# Fitting an antibody to an AbiEi family antitoxin

A tryptophan, large and flat, sits on a helix amid charged neighbours. It marks the site addressed here, on a bacterial type IV toxin-antitoxin system AbiEi family antitoxin domain-containing protein, possibly a single domain of it. The binder is an antibody Fv with a heavy and a light chain. Every structure and outcome below comes from prediction, so the effects on binding are informed guesses and nothing is measured.

Target sequence: MNFYGIEEHQIEGVTVRVYCLAKTIADCFKFRNKIGLDVAIEALRDCWREQRCTMDEIWHYAKICRVQNVIRPYLESLE

Starting design: VH: EVQLVESGGGLVQPGGSLRLSCAASGFDIDDDAMSWVRQAPGKGLEWVSVIYEFSFTYYADSVKGRFTISRHNSKNTLYLQMNSLRAEDTAVYYCARLFYGEGVWGQGTTVTVSS VL: DIVMTQSPSFLSASVGDRVTITCRASQGTSPNYRAWYQQKPGKAPKLLIYAASTLQSGVPSRFSGSGSGTEFTLTISSLQPEDFATYYCQQQSRKDRRTFGQGTKLEIK

Folding the sequences together gives this model.
């Protein structure tokens, strides 16, 4: 049973797991008091600019991490 | 147990307006993103709109400026307000919850735009 | 702006055949945002596969998904009579646009 938010890949018959970047972004906002809000904002912007995450993923993990209110202004500013 | 039921479809003239409703049961309508998807007669599926928390919304280019997605949390109901309707908007309209592993669709409501 | 093109548009096959339906995106997309739906006449679509290769609960194991880059596939390893349907691929872009392929109608001889 796959952990939600983990990508699985087959390389030479071996399964490789990679965590979803949107989960990492939500965790950054969750722990913003330790790592800095500016770090969380830049991580979100980098993920968005590099086309590595979708709005569905970001909102999903923001809800799980209970940071929807915190992340909302920065999601609204993305273009 | 989880259900979505659309209503409000009908026959309308070009330029007219119509509001679709989608009643949810078995989950709270604001738990996750909700979408409208339409299917013209004999054609494939076309995504129309999505709503996230705090009324954060996105629209397909074909409907932007004419359609408005919304929801009423206490009524557990999703809406699609359709203005300035055109013949190409004729379709069965489904409400759906489409995020990962969530494939919940209503049975659809038919909108016919005809002069 | 992503265009999803399915091939074939129409497929006729016999019970027991292995069937492959291919979906091609006009731009590279993440496998995490790929899904396959089955739709029977007069019914709403049914999710078969999400996140490129994860089988939805209750879907028979004869269905599988794979692919990378701009191309991904749905395979039915041994076609059954109940598999008569139209199949749609779906991809989500980073702008939360969702694009469906035009569909593949599968008929069983």
């Amino acid at each position: 049973m796959n952990f939600y938010g983990i990508e699985e890949h087959q390389i030479e018959g071996v399964t490789v797991r990679v965590y979803c970047l949107a989960k990492t972004i939500a965790d950054c906002f969750k722990f913003r008091n330790k790592i800095g809000l500016d770090v969380a904002i830049e991580a979100l912007r980098d993920c968005w600019r590099e086309q590595r995450c979708t709005m569905d993923e970001i909102w999903h993990y923001a809800k799980i991490c209970r940071v929807q209110n915190v992340i909302r202004p920065y999601l609204e500013s993305l273009e | 147990e989880v259900q979505l039921v659309e209503s409000g479809g009908g026959l309308v003239q070009p330029g007219g307006s119509l509001r679709l409703s989608c009643a949810a049961s078995g989950f709270d309508i604001d738990d996750d993103a909700m979408s409208w998807v339409r299917q013209a007669p004999g054609k494939g599926l076309e995504w129309v709109s999505v709503i996230y928390e705090f009324s954060f919304t996105y629209y397909a280019d074909s409907v932007k400026g004419r359609f408005t997605i919304s929801r009423h949390n206490s009524k557990n109901t999703l809406y699609l307000q359709m203005n300035s309707l055109r013949a190409e908007d004729t379709a069965v309209y489904y409400c759906a919850r489409l995020f990962y592993g969530e494939g919940v669709w209503g049975q659809g409501t038919t909108v016919t735009v005809s002069s | 702006d992503i265009v999803m093109t399915q091939s074939p548009s129409f497929l006729s096959a016999s019970v027991g055949d292995r069937v492959t339906i291919t979906c091609r995106a006009s731009q590279g997309t993440s496998p995490n945002y790929r899904a396959w739906y089955q739709q029977k006449p007069g019914k709403a679509p049914k999710l078969l596969i999400y996140a490129a290769s994860t089988l939805q609960s209750g879907v028979p194991s004869r269905f599988s998904g794979s692919g990378s880059g701009t191309e991904f596939t749905l395979t039915i390893s041994s076609l059954q009579p109940e598999d008569f349907a139209t199949y749609y691929c779906q991809q989500q872009s980073r702008k939360d646009r969702r694009t469906f392929g035009q569909g593949t109608k599968l008929e069983i001889k």

Numbering runs sequentially along each chain, with no antibody scheme. Each variant is built on and compared with the reference, the best design so far, which at first is the starting design.

## Variant 1

What happens with heavy Y52W + heavy F99V, which enlarge a ring in CDR-H2 and remove one from CDR-H3?

Result: The variant ranks worse. In the reference, heavy Y52 lies against target M55, D56 and W59 and hydrogen bonds to D56, while heavy F99 covers target D56, E57 and H60. The variant cannot be placed reliably on the target. Tryptophan lacks the hydroxyl and valine has less reach, so either swap could be responsible.

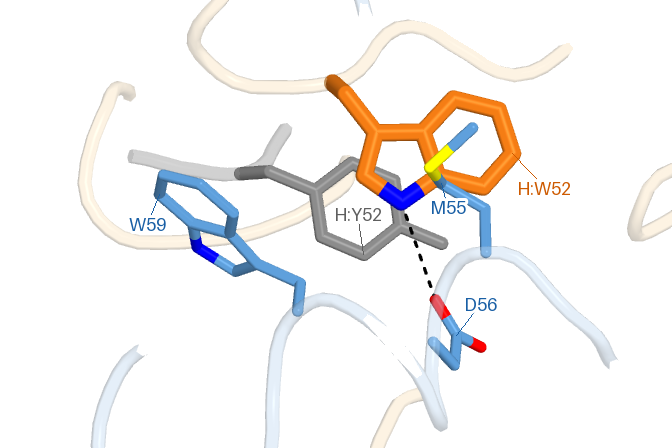
Heavy Y52W beside target M55, D56 and W59, with the old side chain gray, the new one orange and target residues blue. In every panel, a dashed line is a polar contact in that particular model; the text goes by what most predictions agree on, which may be fewer bonds.

## Variant 2

How does heavy D32T, a small neutral side chain for an acid in CDR-H1, fare?

Result: The ranking is about the same. The aspartate only grazes target H60 and K63, and threonine makes no lasting contact. The pose shifts and heavy Y58 gains packing and a hydrogen bond with target E79, without net benefit. The swap is not kept.

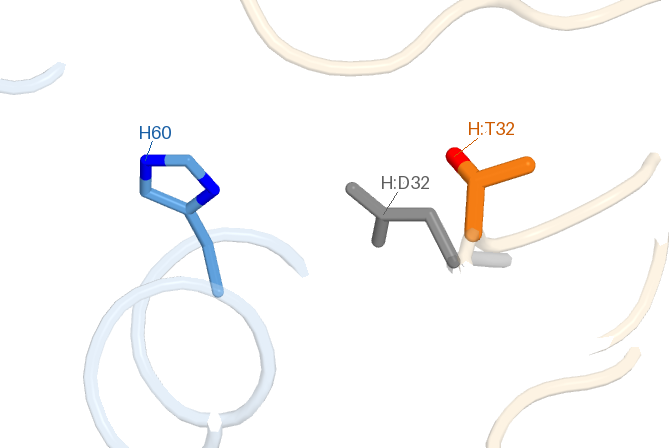
Heavy D32T with target H60.

## Variant 3

What follows from heavy Y52M in CDR-H2 + light D96H in CDR-L3?

Result: This pair ranks worse, and its docking is uncertain. Methionine gives up the ring and hydroxyl that heavy Y52 presents to the target. Light D96 sits near the like charge of target D56, but it also packs against target M55 and hydrogen bonds to the backbone of both residues. Histidine might ease the repulsion while spoiling that fit, though the two swaps cannot be judged separately.

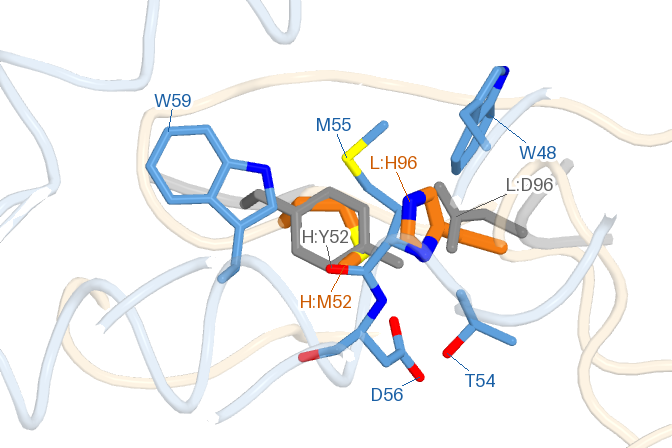
Heavy Y52M + light D96H, laid onto the earlier design's pose, with target W48, T54, M55, D56 and W59.

## Variant 4

What does light T54D, an added acid in CDR-L2, do?

Result: The ranking hardly moves. Neither threonine nor aspartate keeps in touch with the target, so the charge probably has nothing to act on. The reference stays.

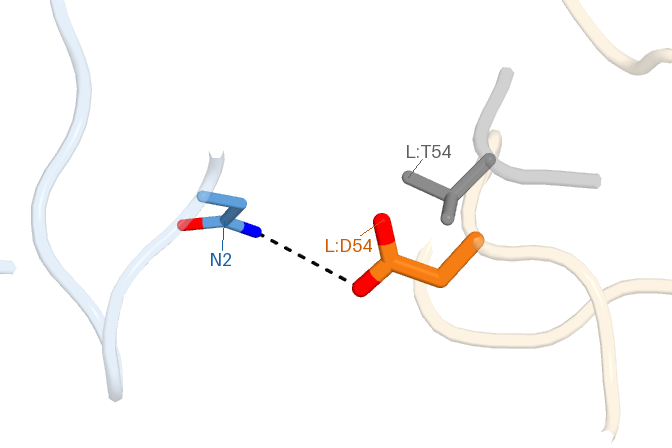
Light T54D with target N2.

## Variant 5

How do heavy D30E + light Y33K, one in each chain's first CDR, compare with the reference?

Result: They rank worse, leaving no dependable pose. Heavy D30 merely brushes target K63, and glutamate preserves its charge. Light Y33 does more, resting on target T54 and E57 and hydrogen bonding to E57 and the backbone of target R52. Losing that ring is the likelier cause, but this pair alone cannot show it.

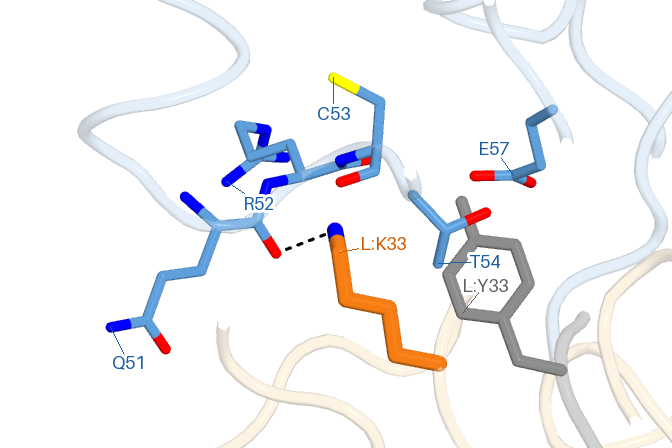
Light Y33K with target Q51, R52, C53, T54 and E57.

## Variant 6

What about light Q92R, which puts a positive charge into CDR-L3?

Result: It ranks worse. The glutamine packs against target T54 and D56 and hydrogen bonds to D56. Arginine could in principle pair with that acid, yet no trustworthy complex emerges. Light R98 already forms a salt bridge with target D56, so another long cation may crowd the spot.

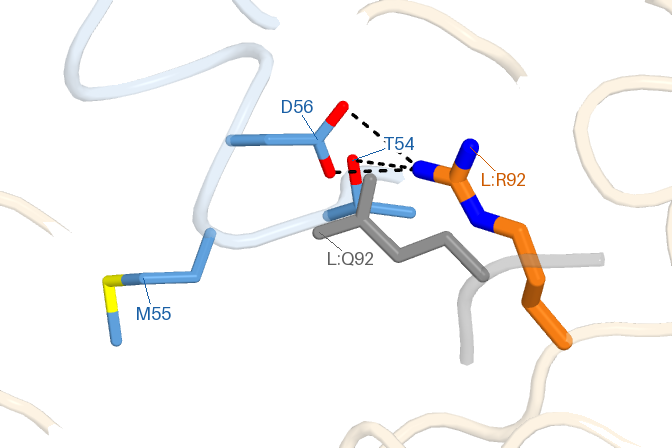
Light Q92R with target T54, M55 and D56.

## Variant 7

Where do heavy D30I + light D96N, each removing a negative charge, leave the design?

Result: It ranks worse, with its position on the target unresolved. Isoleucine removes an acid from the vicinity of target K63. Asparagine keeps the shape of light D96 and should relieve repulsion from target D56, but it accepts backbone hydrogen bonds less strongly. Either change may account for the decline.

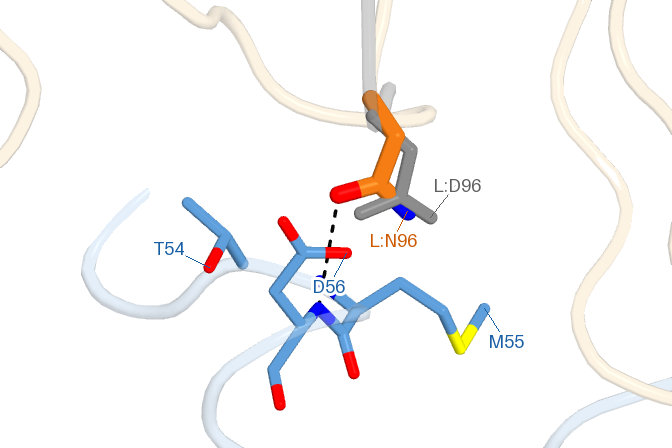
Light D96N with target T54, M55 and D56.

## Variant 8

What comes of heavy D30S in CDR-H1 + heavy E53Y in CDR-H2?

Result: A worse ranking, and no credible pose. Heavy E53 lies against target W59, which heavy Y52, F54 and F56 already flank. Another ring may not fit there, although the loss of heavy D30's charge near target K63 could also matter.

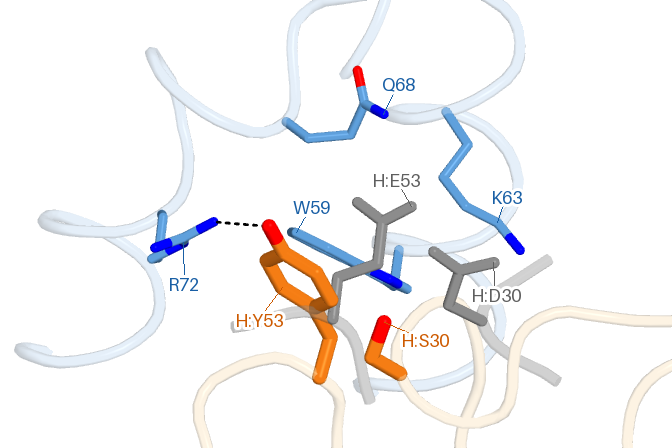
Heavy E53Y + heavy D30S with target W59, K63, Q68 and R72.

## Variant 9

How does the design respond to light S93Q, a longer polar side chain in CDR-L3?

Result: It ranks about level with the reference. Serine just skims target T54, and glutamine finds no steady partner, so little seems to be lost or gained. Serine stays.

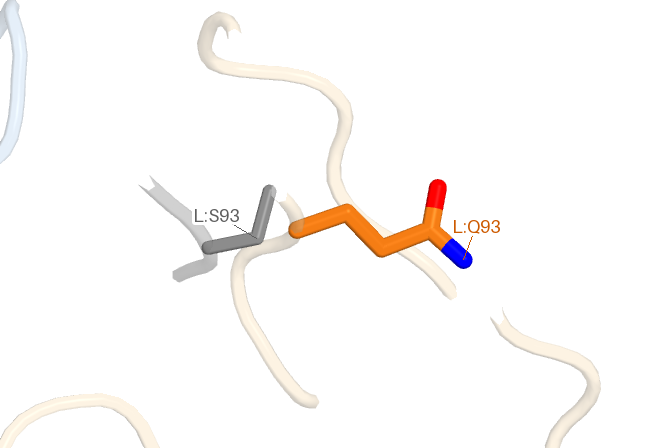
Light S93Q, with no target residue close enough to draw.

## Variant 10

What does light Y33K do by itself?

Result: Alone, it ranks worse too, and the complex again cannot be modelled with confidence. This swap is therefore enough to explain variant 5. Lysine might pair with target E57, but a flexible chain apparently cannot replace a ring that packs on target T54 and E57 while offering a hydroxyl for hydrogen bonding.

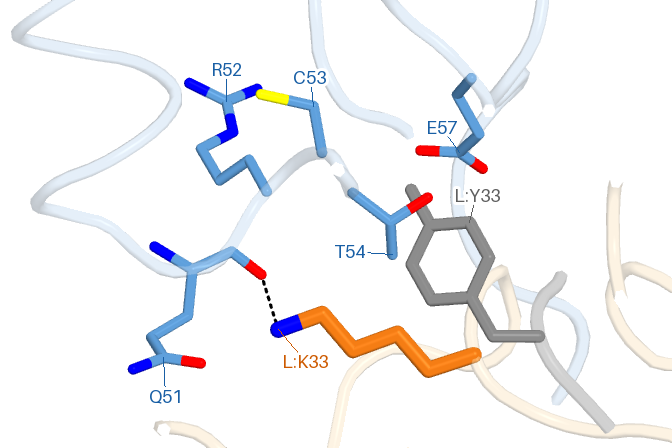
Light Y33K with target Q51, R52, C53, T54 and E57.

## Variant 11

What is the effect of heavy E53Q, trading an acid for its amide?

Result: The variant ranks better and becomes the reference. Glutamine rests on target W59 as glutamate did. Elsewhere, heavy Y58 gains packing and a hydrogen bond with target E79, while light D96 loses its packing on target M55 and its bonds to the backbone of M55 and D56. The heavy Y58 contacts also appear in variant 2, so they are unlikely to be the whole explanation. Shedding negative charge near an acid-rich surface, without adding bulk, plausibly helps.

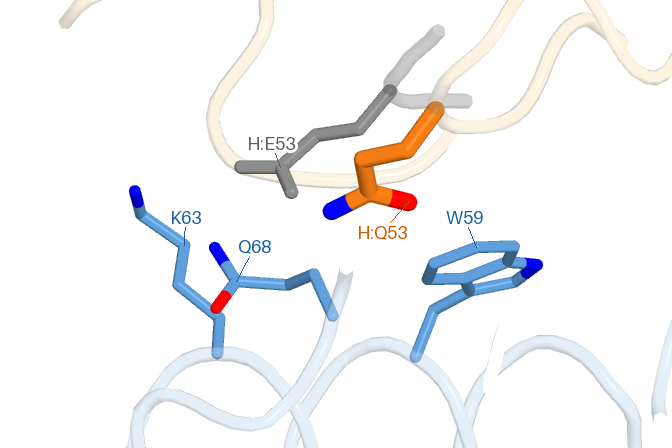
Heavy E53Q with target W59, K63 and Q68.

## Variant 12

How does heavy F99K, a cation in place of the CDR-H3 phenylalanine, turn out?

Result: It ranks worse than the new reference. Phenylalanine spans target D56, E57 and H60, whereas lysine scarcely reaches D56. The pose moves, and heavy F56 comes away from target R72. Despite the nearby acids, broad packing appears to matter more here than opposite charge, which also fits the valine in variant 1.

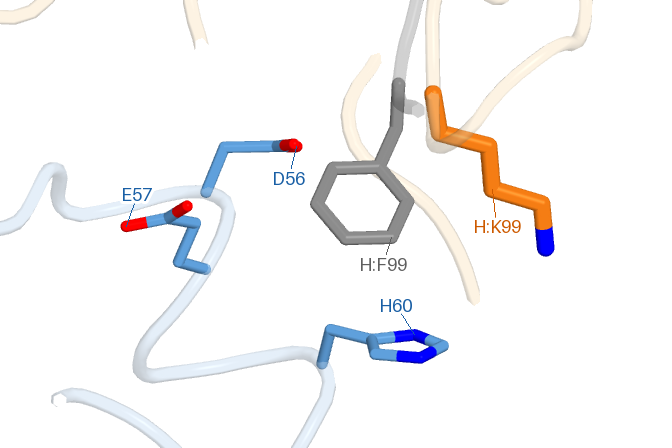
Heavy F99K with target D56, E57 and H60.

## Variant 13

What happens when light S30D brings an acid into CDR-L1?

Result: The design ranks worse. Serine lightly touches target Q51 and R52, but aspartate forms no stable contact, even with the arginine. In the shifted pose, light D96 packs on target M55 again and comes close to the like charge of target D56. That repulsion may contribute, though the contacts give no clear explanation.

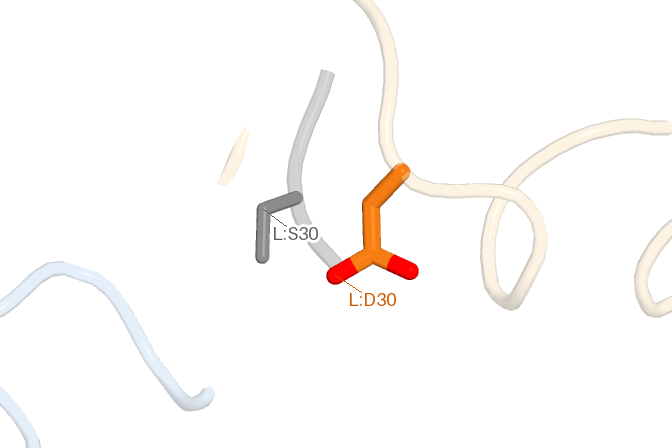
Light S30D, with the old binder laid onto the new pose and no target residue close enough to draw.

## Variant 14

What do heavy D32Y + light S93D, a ring in CDR-H1 and an acid in CDR-L3, do together?

Result: They rank far better, and both pass into the reference. Tyrosine packs against target H60, which the aspartate hardly reached. Light 93 stays marginal, moving from a faint touch on target Q51 to one on target T54.

As the pose shifts, heavy A33 settles against target D56, and light R94 hydrogen bonds to the backbone of target W48 and, through its own backbone, to that of target M55. Heavy Y52 loses its bond to target D56, heavy F54 leaves target N69, and heavy F56 leaves target W59. A ring against histidine is an appealing explanation, since the small threonine of variant 2 makes no such contact, but neither swap is tested alone.

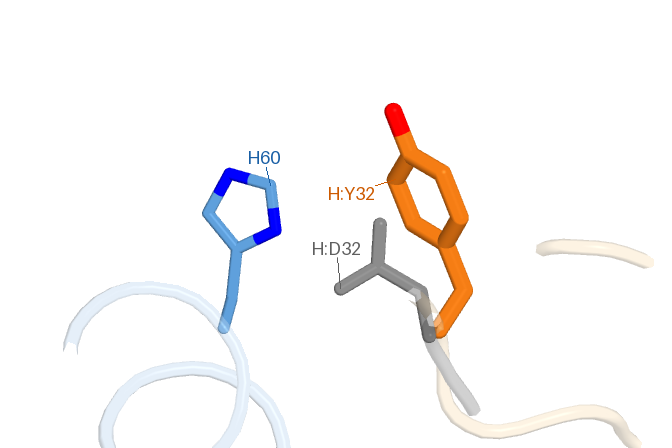
Heavy D32Y with target H60.

## Variant 15

How does heavy F54N, a small amide for a CDR-H2 ring, compare?

Result: It ranks better and is carried forward. Phenylalanine lies against target W59 and R72. Asparagine keeps the W59 contact and hydrogen bonds to target E76 and E79, which a phenyl ring cannot do and which probably explains the gain. Heavy Q53 now bonds to both the side chain and backbone of target D56, while heavy Y52 leaves target D56 and W59 and packs on target E79.

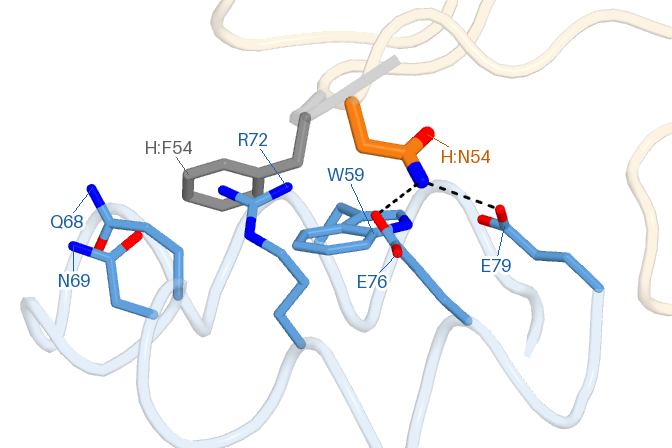
Heavy F54N with target W59, Q68, N69, R72, E76 and E79.

## The final design

The best design overall carries heavy D32Y + heavy E53Q + heavy F54N + light S93D. It ranks far better than the start, and its interface is predicted with confidence.

Final design: VH: EVQLVESGGGLVQPGGSLRLSCAASGFDIDDYAMSWVRQAPGKGLEWVSVIYQNSFTYYADSVKGRFTISRHNSKNTLYLQMNSLRAEDTAVYYCARLFYGEGVWGQGTTVTVSS VL: DIVMTQSPSFLSASVGDRVTITCRASQGTSPNYRAWYQQKPGKAPKLLIYAASTLQSGVPSRFSGSGSGTEFTLTISSLQPEDFATYYCQQQDRKDRRTFGQGTKLEIK

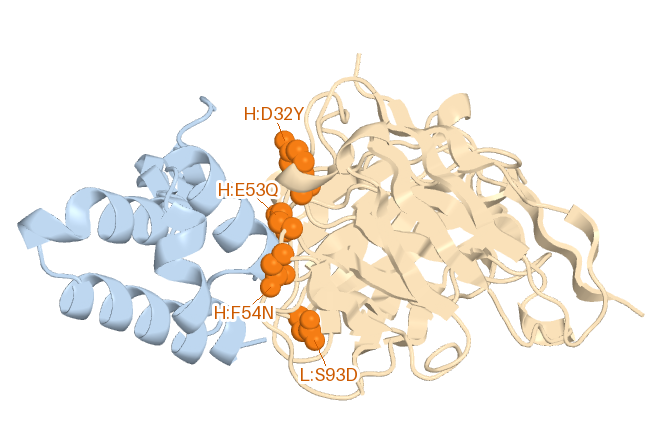
The final complex, with the target pale blue, the binder pale orange and side chains that differ from the start as orange spheres.

## What this target wants

The predictions favor neutral hydrogen bonders at heavy 53 and 54. Both amides rest on target W59, with heavy Q53 reaching target D56 and heavy N54 reaching target E76 and E79.

Around them, the models favor aromatic packing: heavy F99 across target D56, E57, H60 and Y61, and light Y33 against target Q51 and T54. Heavy Y32 on target H60 belongs here too, though its benefit is seen only alongside light S93D.

Other contacts in the final model are worth keeping but are not tested individually. Heavy D30 and D31 form salt bridges with target K63, heavy Y52 lies on target M55 and E79, and heavy F56 on target E76 and E79. Light R94 and K95 pack against target W48, and light D96 bonds to the backbone of target D56 despite their like charges.

The predictions argue against lysine at heavy 99 or light 33, arginine at light 92 and aspartate at light 30. An opposite charge nearby is not enough to justify a swap on this surface, especially one that gives up a well-packed ring.